# Side-chain replacements in a minibinder against a Gemmatimonadota mobilization protein

Target, a mobilization protein from a Gemmatimonadota bacterium: MPRRTTTKLLRLHPEELARIAARAQACGQTPARFIRETALGATPKARQHLDAESVLRTLGRLGRSLEQAARLARSRGDAVLAQRLADALEGHTALVDQVVHDGRPRSRRTSR

Starting minibinder, 69 residues: SDEFRERLERILAEMPEEDREFGEFVERAFEKASDDQQELIVGVVASLLLEFGPKNKELIKEAVKLIIS

Computed backbone of the complex, before any changes:
Amino acid sequence: MPRRTTTKLLRLHPEELARIAARAQACGQTPARFIRETALGATPKARQHLDAESVLRTLGRLGRSLEQAARLARSRGDAVLAQRLADALEGHTALVDQVVHDGRPRSRRTSR
Amino acid sequence: SDEFRERLERILAEMPEEDREFGEFVERAFEKASDDQQELIVGVVASLLLEFGPKNKELIKEAVKLIIS
């Protein structure tokens, strides 16, 4: 397969980026791959059915991996890397919370 | 193991050519890793690419170096 040798910047409104990212995610693709394949005339297929339990199990496994890496960084005295991995874990946890609440009325529990 | 290798190859196959050196670095580290380290590498790569895209390549490289050190 030929290598890609060219990069182009694409400026998007935030709403355009959000829509593209959502459609890419529905197809199991990165936004860059989704844009490229759609522009080349491909019709990326949406996943017709996701087993929610399987998705949550996979997300849980990924979260444990981030936690393990953060613990390893702390044990090695690399506080900067440990903090960056812990911050990523917090983002991962927030994503999981959104997946769990998808399809339910959102409570007004966003006060800080 | 072969399961972890297949997962990693699928993740890296999504990456464009300008990220080839990053992908090769990850694959080399994976080949040096024990089975437990391989599972951890795949999990860290998958989660960091899933949530943040390729802008986290440096963080992934640092984490992978840590895991196999």

The site was a largely hydrophobic, helical surface. In the starting model, binder helix 3 lay against target Leu62, Ser65, Leu66, Gln68, Ala88 and His92, while helix 4 covered target Leu72, Ala73, Arg76, Leu81, Arg84 and Leu85.

All structures and outcomes were inferred from computational predictions, and none was measured. Each design was made from, and compared with, the best so far, called the reference.

## E14V

E14V in the binder was expected to raise affinity for the target. Glu14, in helix 1, had no stable partner, whereas valine rested against target Phe34 and Glu37 and formed a backbone hydrogen bond with Gln29. A small hydrophobic group probably suited the aromatic ring better than a carboxylate did.

The binder also shifted: its Glu3 and Arg7 gained hydrogen bonds to the target backbone at Lys45 and Gly41, respectively, and Arg7 left the like-charged target Arg61. This design became the reference.

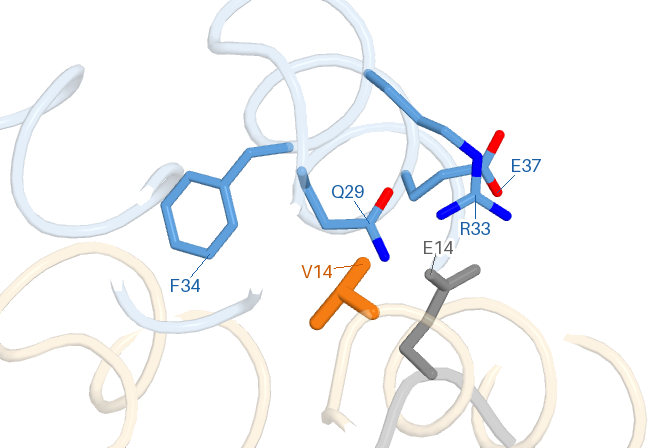
E14V beside target Gln29, Arg33, Phe34 and Glu37, with the old side chain gray, the new one orange and target residues blue. Here and below, any dashes link polar atoms that lie close in one sampled model; the text counts only contacts that most of the models share.

## K57R

K57R appeared highly detrimental to predicted binding. Neither lysine nor arginine at this helix 4 position engaged the target consistently, and binder Ala63 gained contact with target Leu85. The contacts did not explain the loss, and Lys57 stayed.

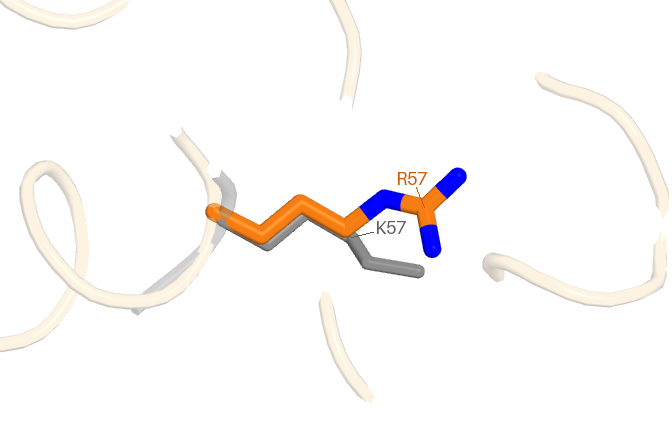
K57R, with the old binder laid onto the new pose and no target residue close enough to draw.

## I67F

For the I67F design, predicted affinity fell far below the reference. Ile67, in helix 4, had only grazed target Leu72, and with phenylalanine the binder could not be placed reliably. The larger, rigid ring may have lacked room, and it was not kept.

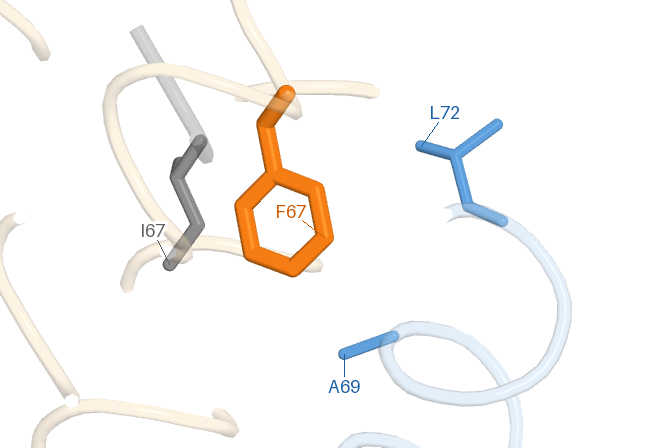
I67F with target Ala69 and Leu72.

## L40K

Introducing L40K was predicted to lower binding sharply. Leu40, in helix 3, had lain against target Ser65 and Gln68, while the lysine design yielded no dependable arrangement of the complex. Although those neighbors were polar, they apparently favored a hydrophobic partner over a charged one. Leucine remained.

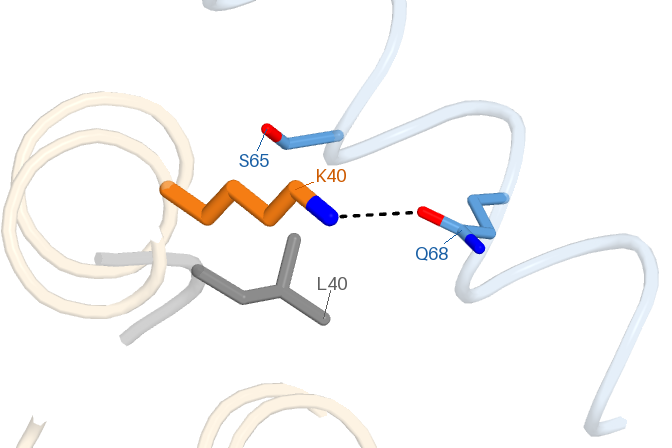
L40K with target Ser65 and Gln68.

## L40R

In brief, the prediction for L40R was much worse. Arginine offered hydrogen-bond donors where leucine had met target Ser65 and Gln68, yet it too left the binding geometry uncertain. Together with lysine, it suggested that a long, positive side chain was unsuitable here, and the reference stood.

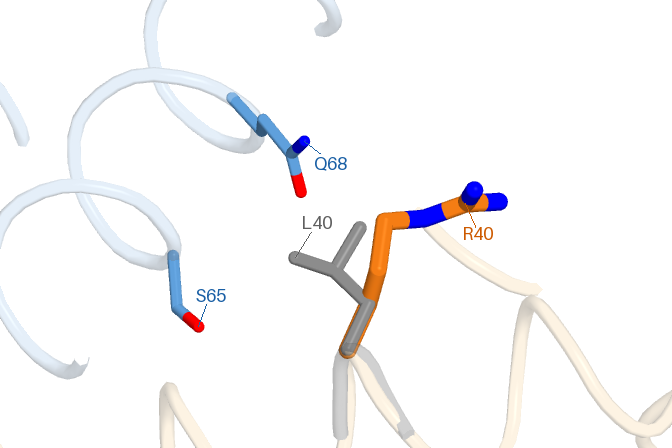
L40R laid onto the earlier design's pose, with target Ser65 and Gln68.

## E51I

E51I was expected to leave affinity essentially intact. In helix 3, isoleucine exchanged glutamate's contact with target Gly91 for Ala88 and His92, preserving a backbone hydrogen bond with target Arg23. Binder Ser47 also gained a hydrogen bond to target His92. Gains and losses seemed to balance, and Glu51 was retained.

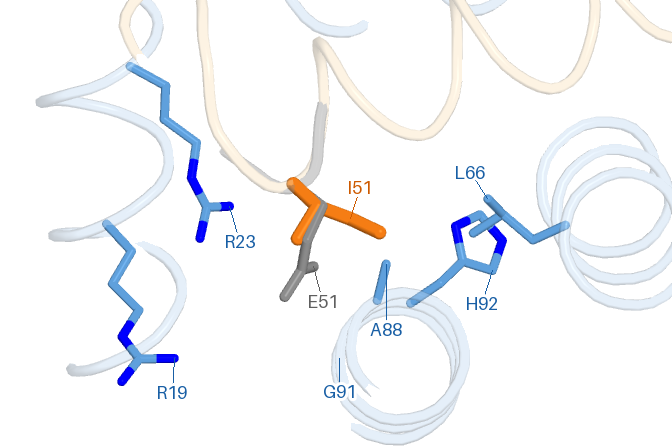
E51I with target Arg19, Arg23, Leu66, Ala88, Gly91 and His92.

## R7Q

R7Q appeared beneficial to modelled binding. Arg7, in helix 1, had touched target Gly41, Ala42 and Thr43 and hydrogen-bonded to the backbone of the first two. Glutamine kept only the packing against Gly41 and Ala42, and binder Glu3 stopped packing against target Lys45.

The lost contacts could not themselves explain the gain. Possibly a neutral but still polar side chain suited this stretch of backbone on an arginine-rich target. R7Q joined E14V in the reference.

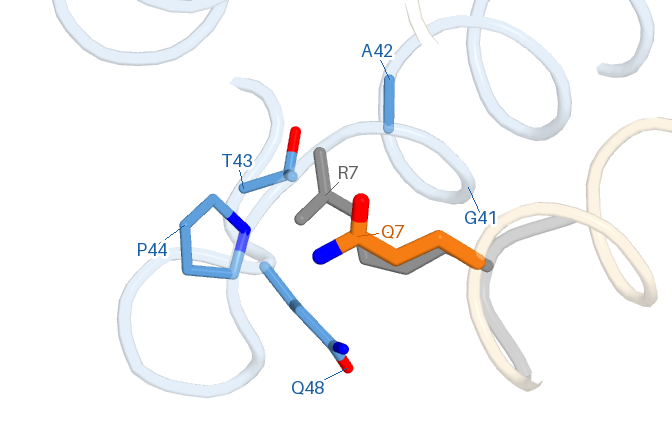
R7Q with target Gly41, Ala42, Thr43, Pro44 and Gln48.

## N56A

For the N56A design, computed affinity rose relative to the reference. Neither residue made a lasting target contact, although binder Glu51 now reached target Ala88. Alanine favors helices more than asparagine does, so it may have acted indirectly by steadying helix 4. N56A was carried forward with E14V and R7Q.

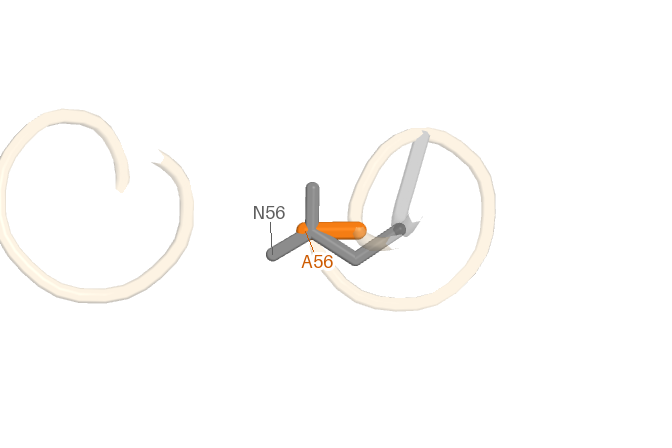
N56A, with no target residue near enough to be shown.

## L66N

Introducing L66N was predicted to weaken binding greatly. Leu66, in helix 4, had nestled among target Leu72, Ala73, Arg76 and Leu81. Asparagine kept the backbone hydrogen bond with Arg76 but lost the packing against Leu72 and Arg76, and binder Glu62 parted from target Leu81.

New hydrogen bonds joined binder Glu51 to target His92 and binder Ser69 to target Arg76. They apparently could not offset placing a polar amide in a hydrophobic hollow, and Leu66 stayed.

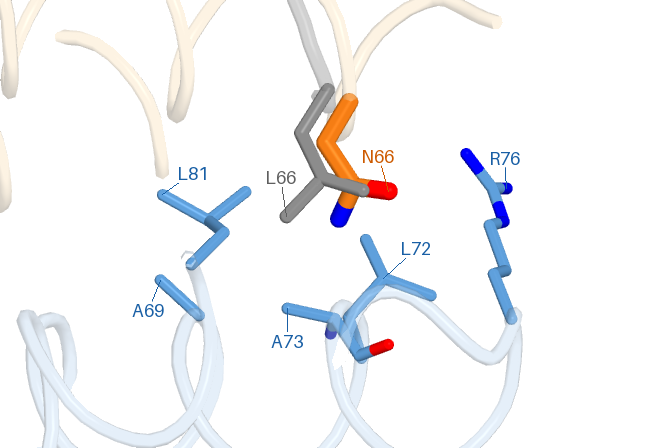
L66N with target Ala69, Leu72, Ala73, Arg76 and Leu81.

## G23T

In a word, the prediction for G23T was neutral. This helix 2 position had no persistent target contact with either residue. Binder Leu50 lost touch with target Leu95 at little apparent cost, and the reference kept its glycine.

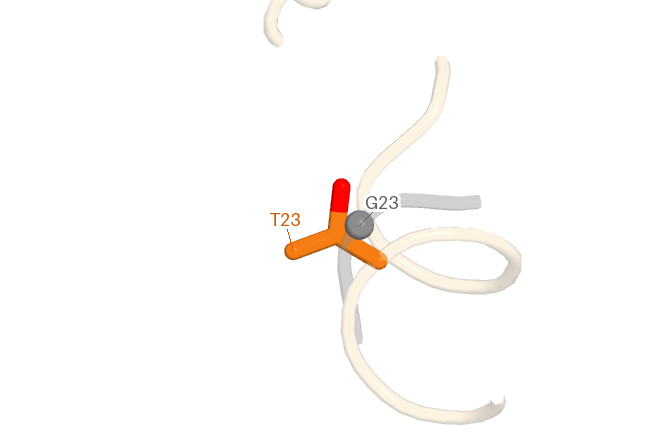
G23T, with no target residue within drawing range.

## G43N

G43N was expected to lower affinity for the target. Gly43, in helix 3, had only skimmed target Leu62 and Ser65, whereas asparagine packed against both and hydrogen-bonded to Ser65.

Nearby, binder Val44 gained contact with target Leu66, binder Ser47 traded Leu66 for a hydrogen bond to target His92, and binder Glu51 lost target Ala88. The added bulk may have disturbed the seating of the helix despite the new bonds. Glycine was retained.

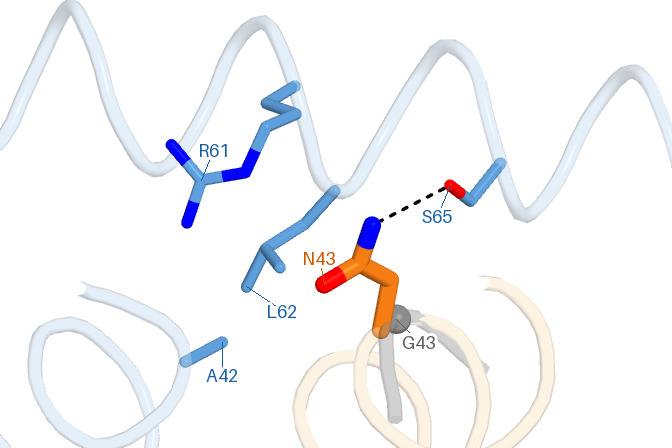
G43N with target Ala42, Arg61, Leu62 and Ser65.

## I11K

I11K appeared severely detrimental to predicted binding. Ile11, in helix 1, had brushed target Thr38; lysine found no regular partner, and the binder moved. So light a contact hardly explained the loss, suggesting that isoleucine's shape and hydrophobicity helped position the helix. The replacement was dropped.

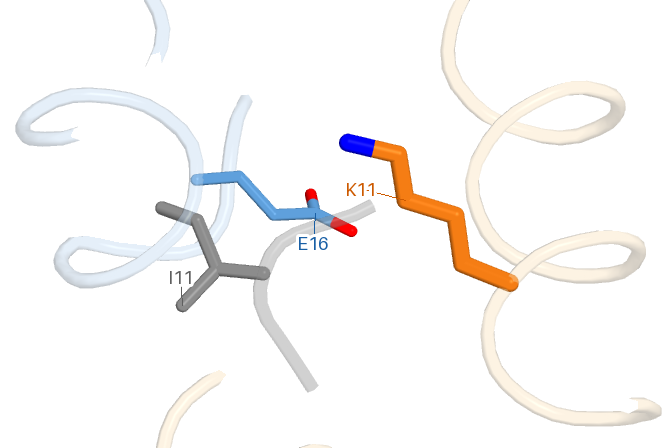
I11K with target Glu16, the old binder laid onto the new pose.

## Q7M

For the Q7M design, predicted affinity fell steeply. Glutamine's contact with target Gly41 disappeared, methionine established no stable substitute, and the binder changed position. Methionine is also uncharged, so glutamine's advantage over arginine probably depended on its polar amide as well as its neutrality. Gln7 remained.

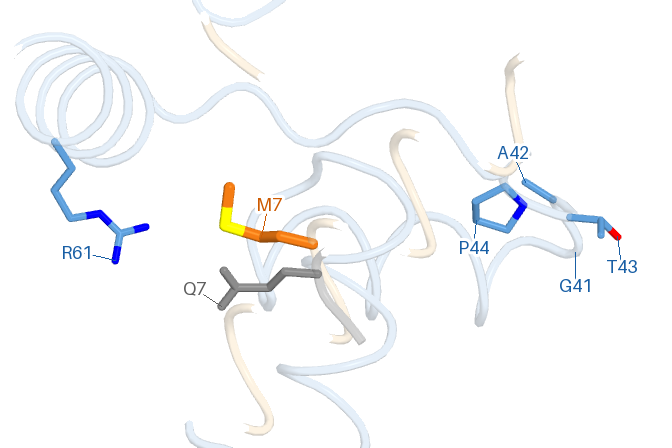
Q7M with target Gly41, Ala42, Thr43, Pro44 and Arg61.

## I11L

Introducing I11L was predicted to lower binding. Leucine met target Thr38 more fully than isoleucine had, and binder Val14 gained contact with target Cys27, so the contacts gave no clear reason. The loss was milder than with lysine, consistent with a need for both hydrophobicity and isoleucine's particular branching. Ile11 was kept.

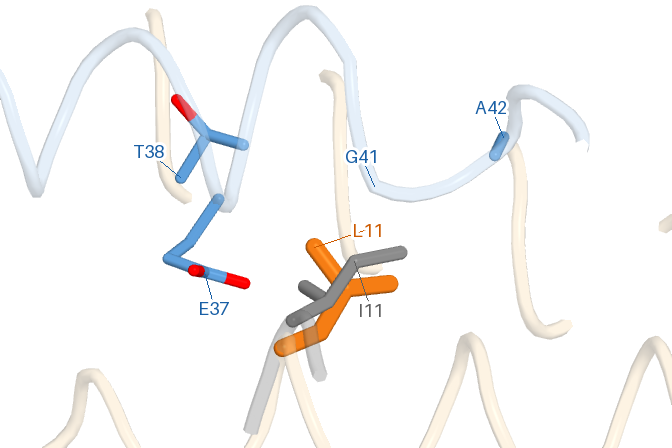
I11L with target Glu37, Thr38, Gly41 and Ala42.

## L66I

The computed verdict on L66I was, in a word, worse. Isoleucine preserved the contacts with target Ala73, Arg76 and Leu81, and binder Ser69 added a backbone hydrogen bond with Arg76. Like asparagine, however, isoleucine missed target Leu72. Hydrophobicity probably limited the damage, while leucine's shape seemed necessary to span the hollow. The reference was unchanged.

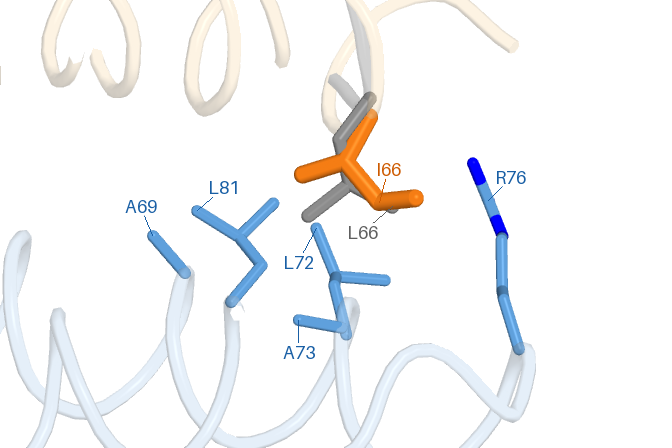
L66I with target Ala69, Leu72, Ala73, Arg76 and Leu81.

## F52M

F52M was expected to reduce affinity. Phe52, in helix 3, had rested on target Ala88, while methionine made only glancing contact with target Arg23. The salt bridge between binder Glu62 and target Arg84 also disappeared. A rigid ring probably covered the small alanine better than a flexible chain could, and Phe52 stayed.

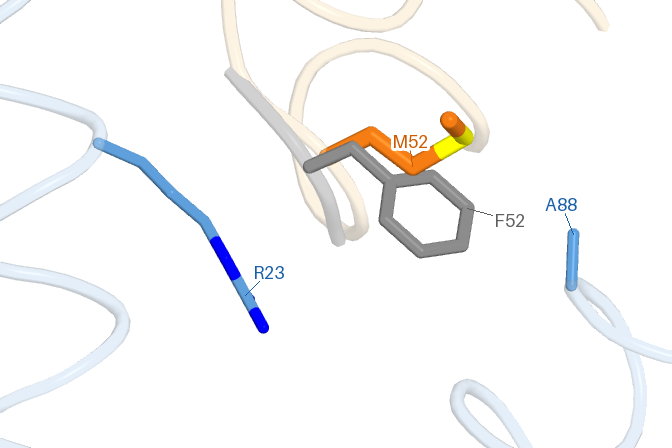
F52M with target Arg23 and Ala88.

## V44W

V44W appeared very damaging to modelled binding. Val44, in helix 3, had sat against target Ser65, and with tryptophan no trustworthy placement of the binder emerged. The indole was probably too large for the space between the helices, and valine was retained.

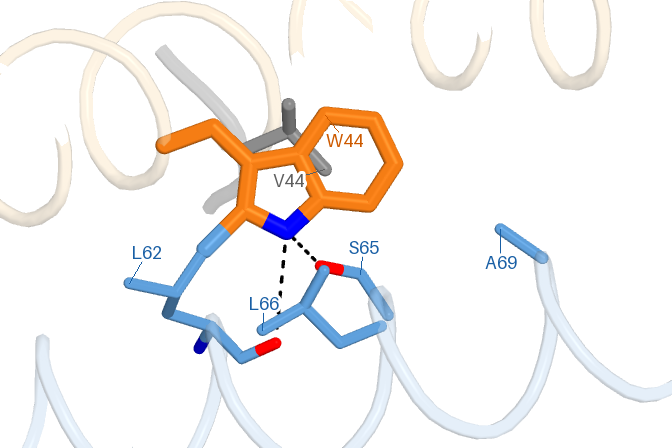
V44W with target Leu62, Ser65, Leu66 and Ala69.

## R7Q+E14V+N56A

The best design was R7Q+E14V+N56A. It had a confidently modelled interface and was predicted to bind far better than the starting minibinder.

Final sequence: SDEFREQLERILAVMPEEDREFGEFVERAFEKASDDQQELIVGVVASLLLEFGPKAKELIKEAVKLIIS

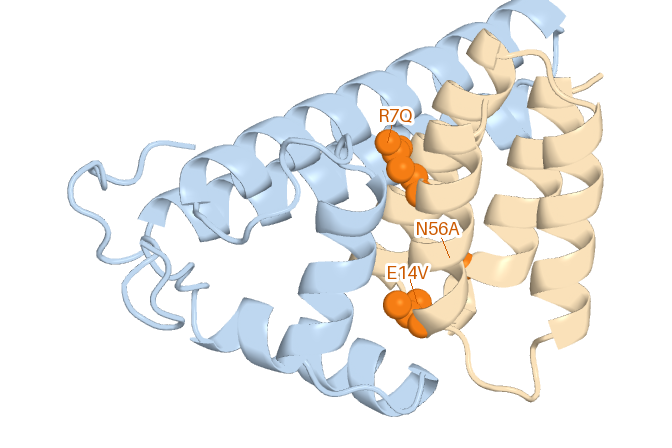
The whole final complex, with the target pale blue, the binder pale orange and the side chains of R7Q+E14V+N56A as orange spheres.

## What the target wants from a binder

The predictions favored closely fitted, mostly hydrophobic packing from binder helices 3 and 4. In helix 3, Leu40 and a compact Val44 met target Ser65, with Gly43 apparently leaving room for close approach. Binder Ala46, Ser47 and Leu48 covered target Leu62 and Leu66, while binder Leu50 reached target Leu95 and the ring of Phe52 covered target Ala88. Position 51 accepted glutamate or isoleucine.

In helix 4, leucine was preferred at position 66, spanning target Leu72, Ala73, Arg76 and Leu81, and binder Leu59 lay against target Arg84 and Leu85. Polar links accompanied this packing: a salt bridge from binder Glu62 to target Arg84 and a hydrogen bond from binder Ser69 to target Arg76.

In helix 1, the predictions favored a small hydrophobic residue at 14 against target Phe34 and Thr38, neutral and polar glutamine at 7 beside target Gly41, and isoleucine at 11. Binder Ala56 and Lys57 were preferred even without direct contacts.

The models disfavored positive charge at binder positions 11 and 40, added bulk at 43, 44 and 67, a polar residue at 66, and methionine at 7 or 52. Extra contacts or hydrogen bonds did not reliably improve predicted binding, and even conservative replacements could reduce it.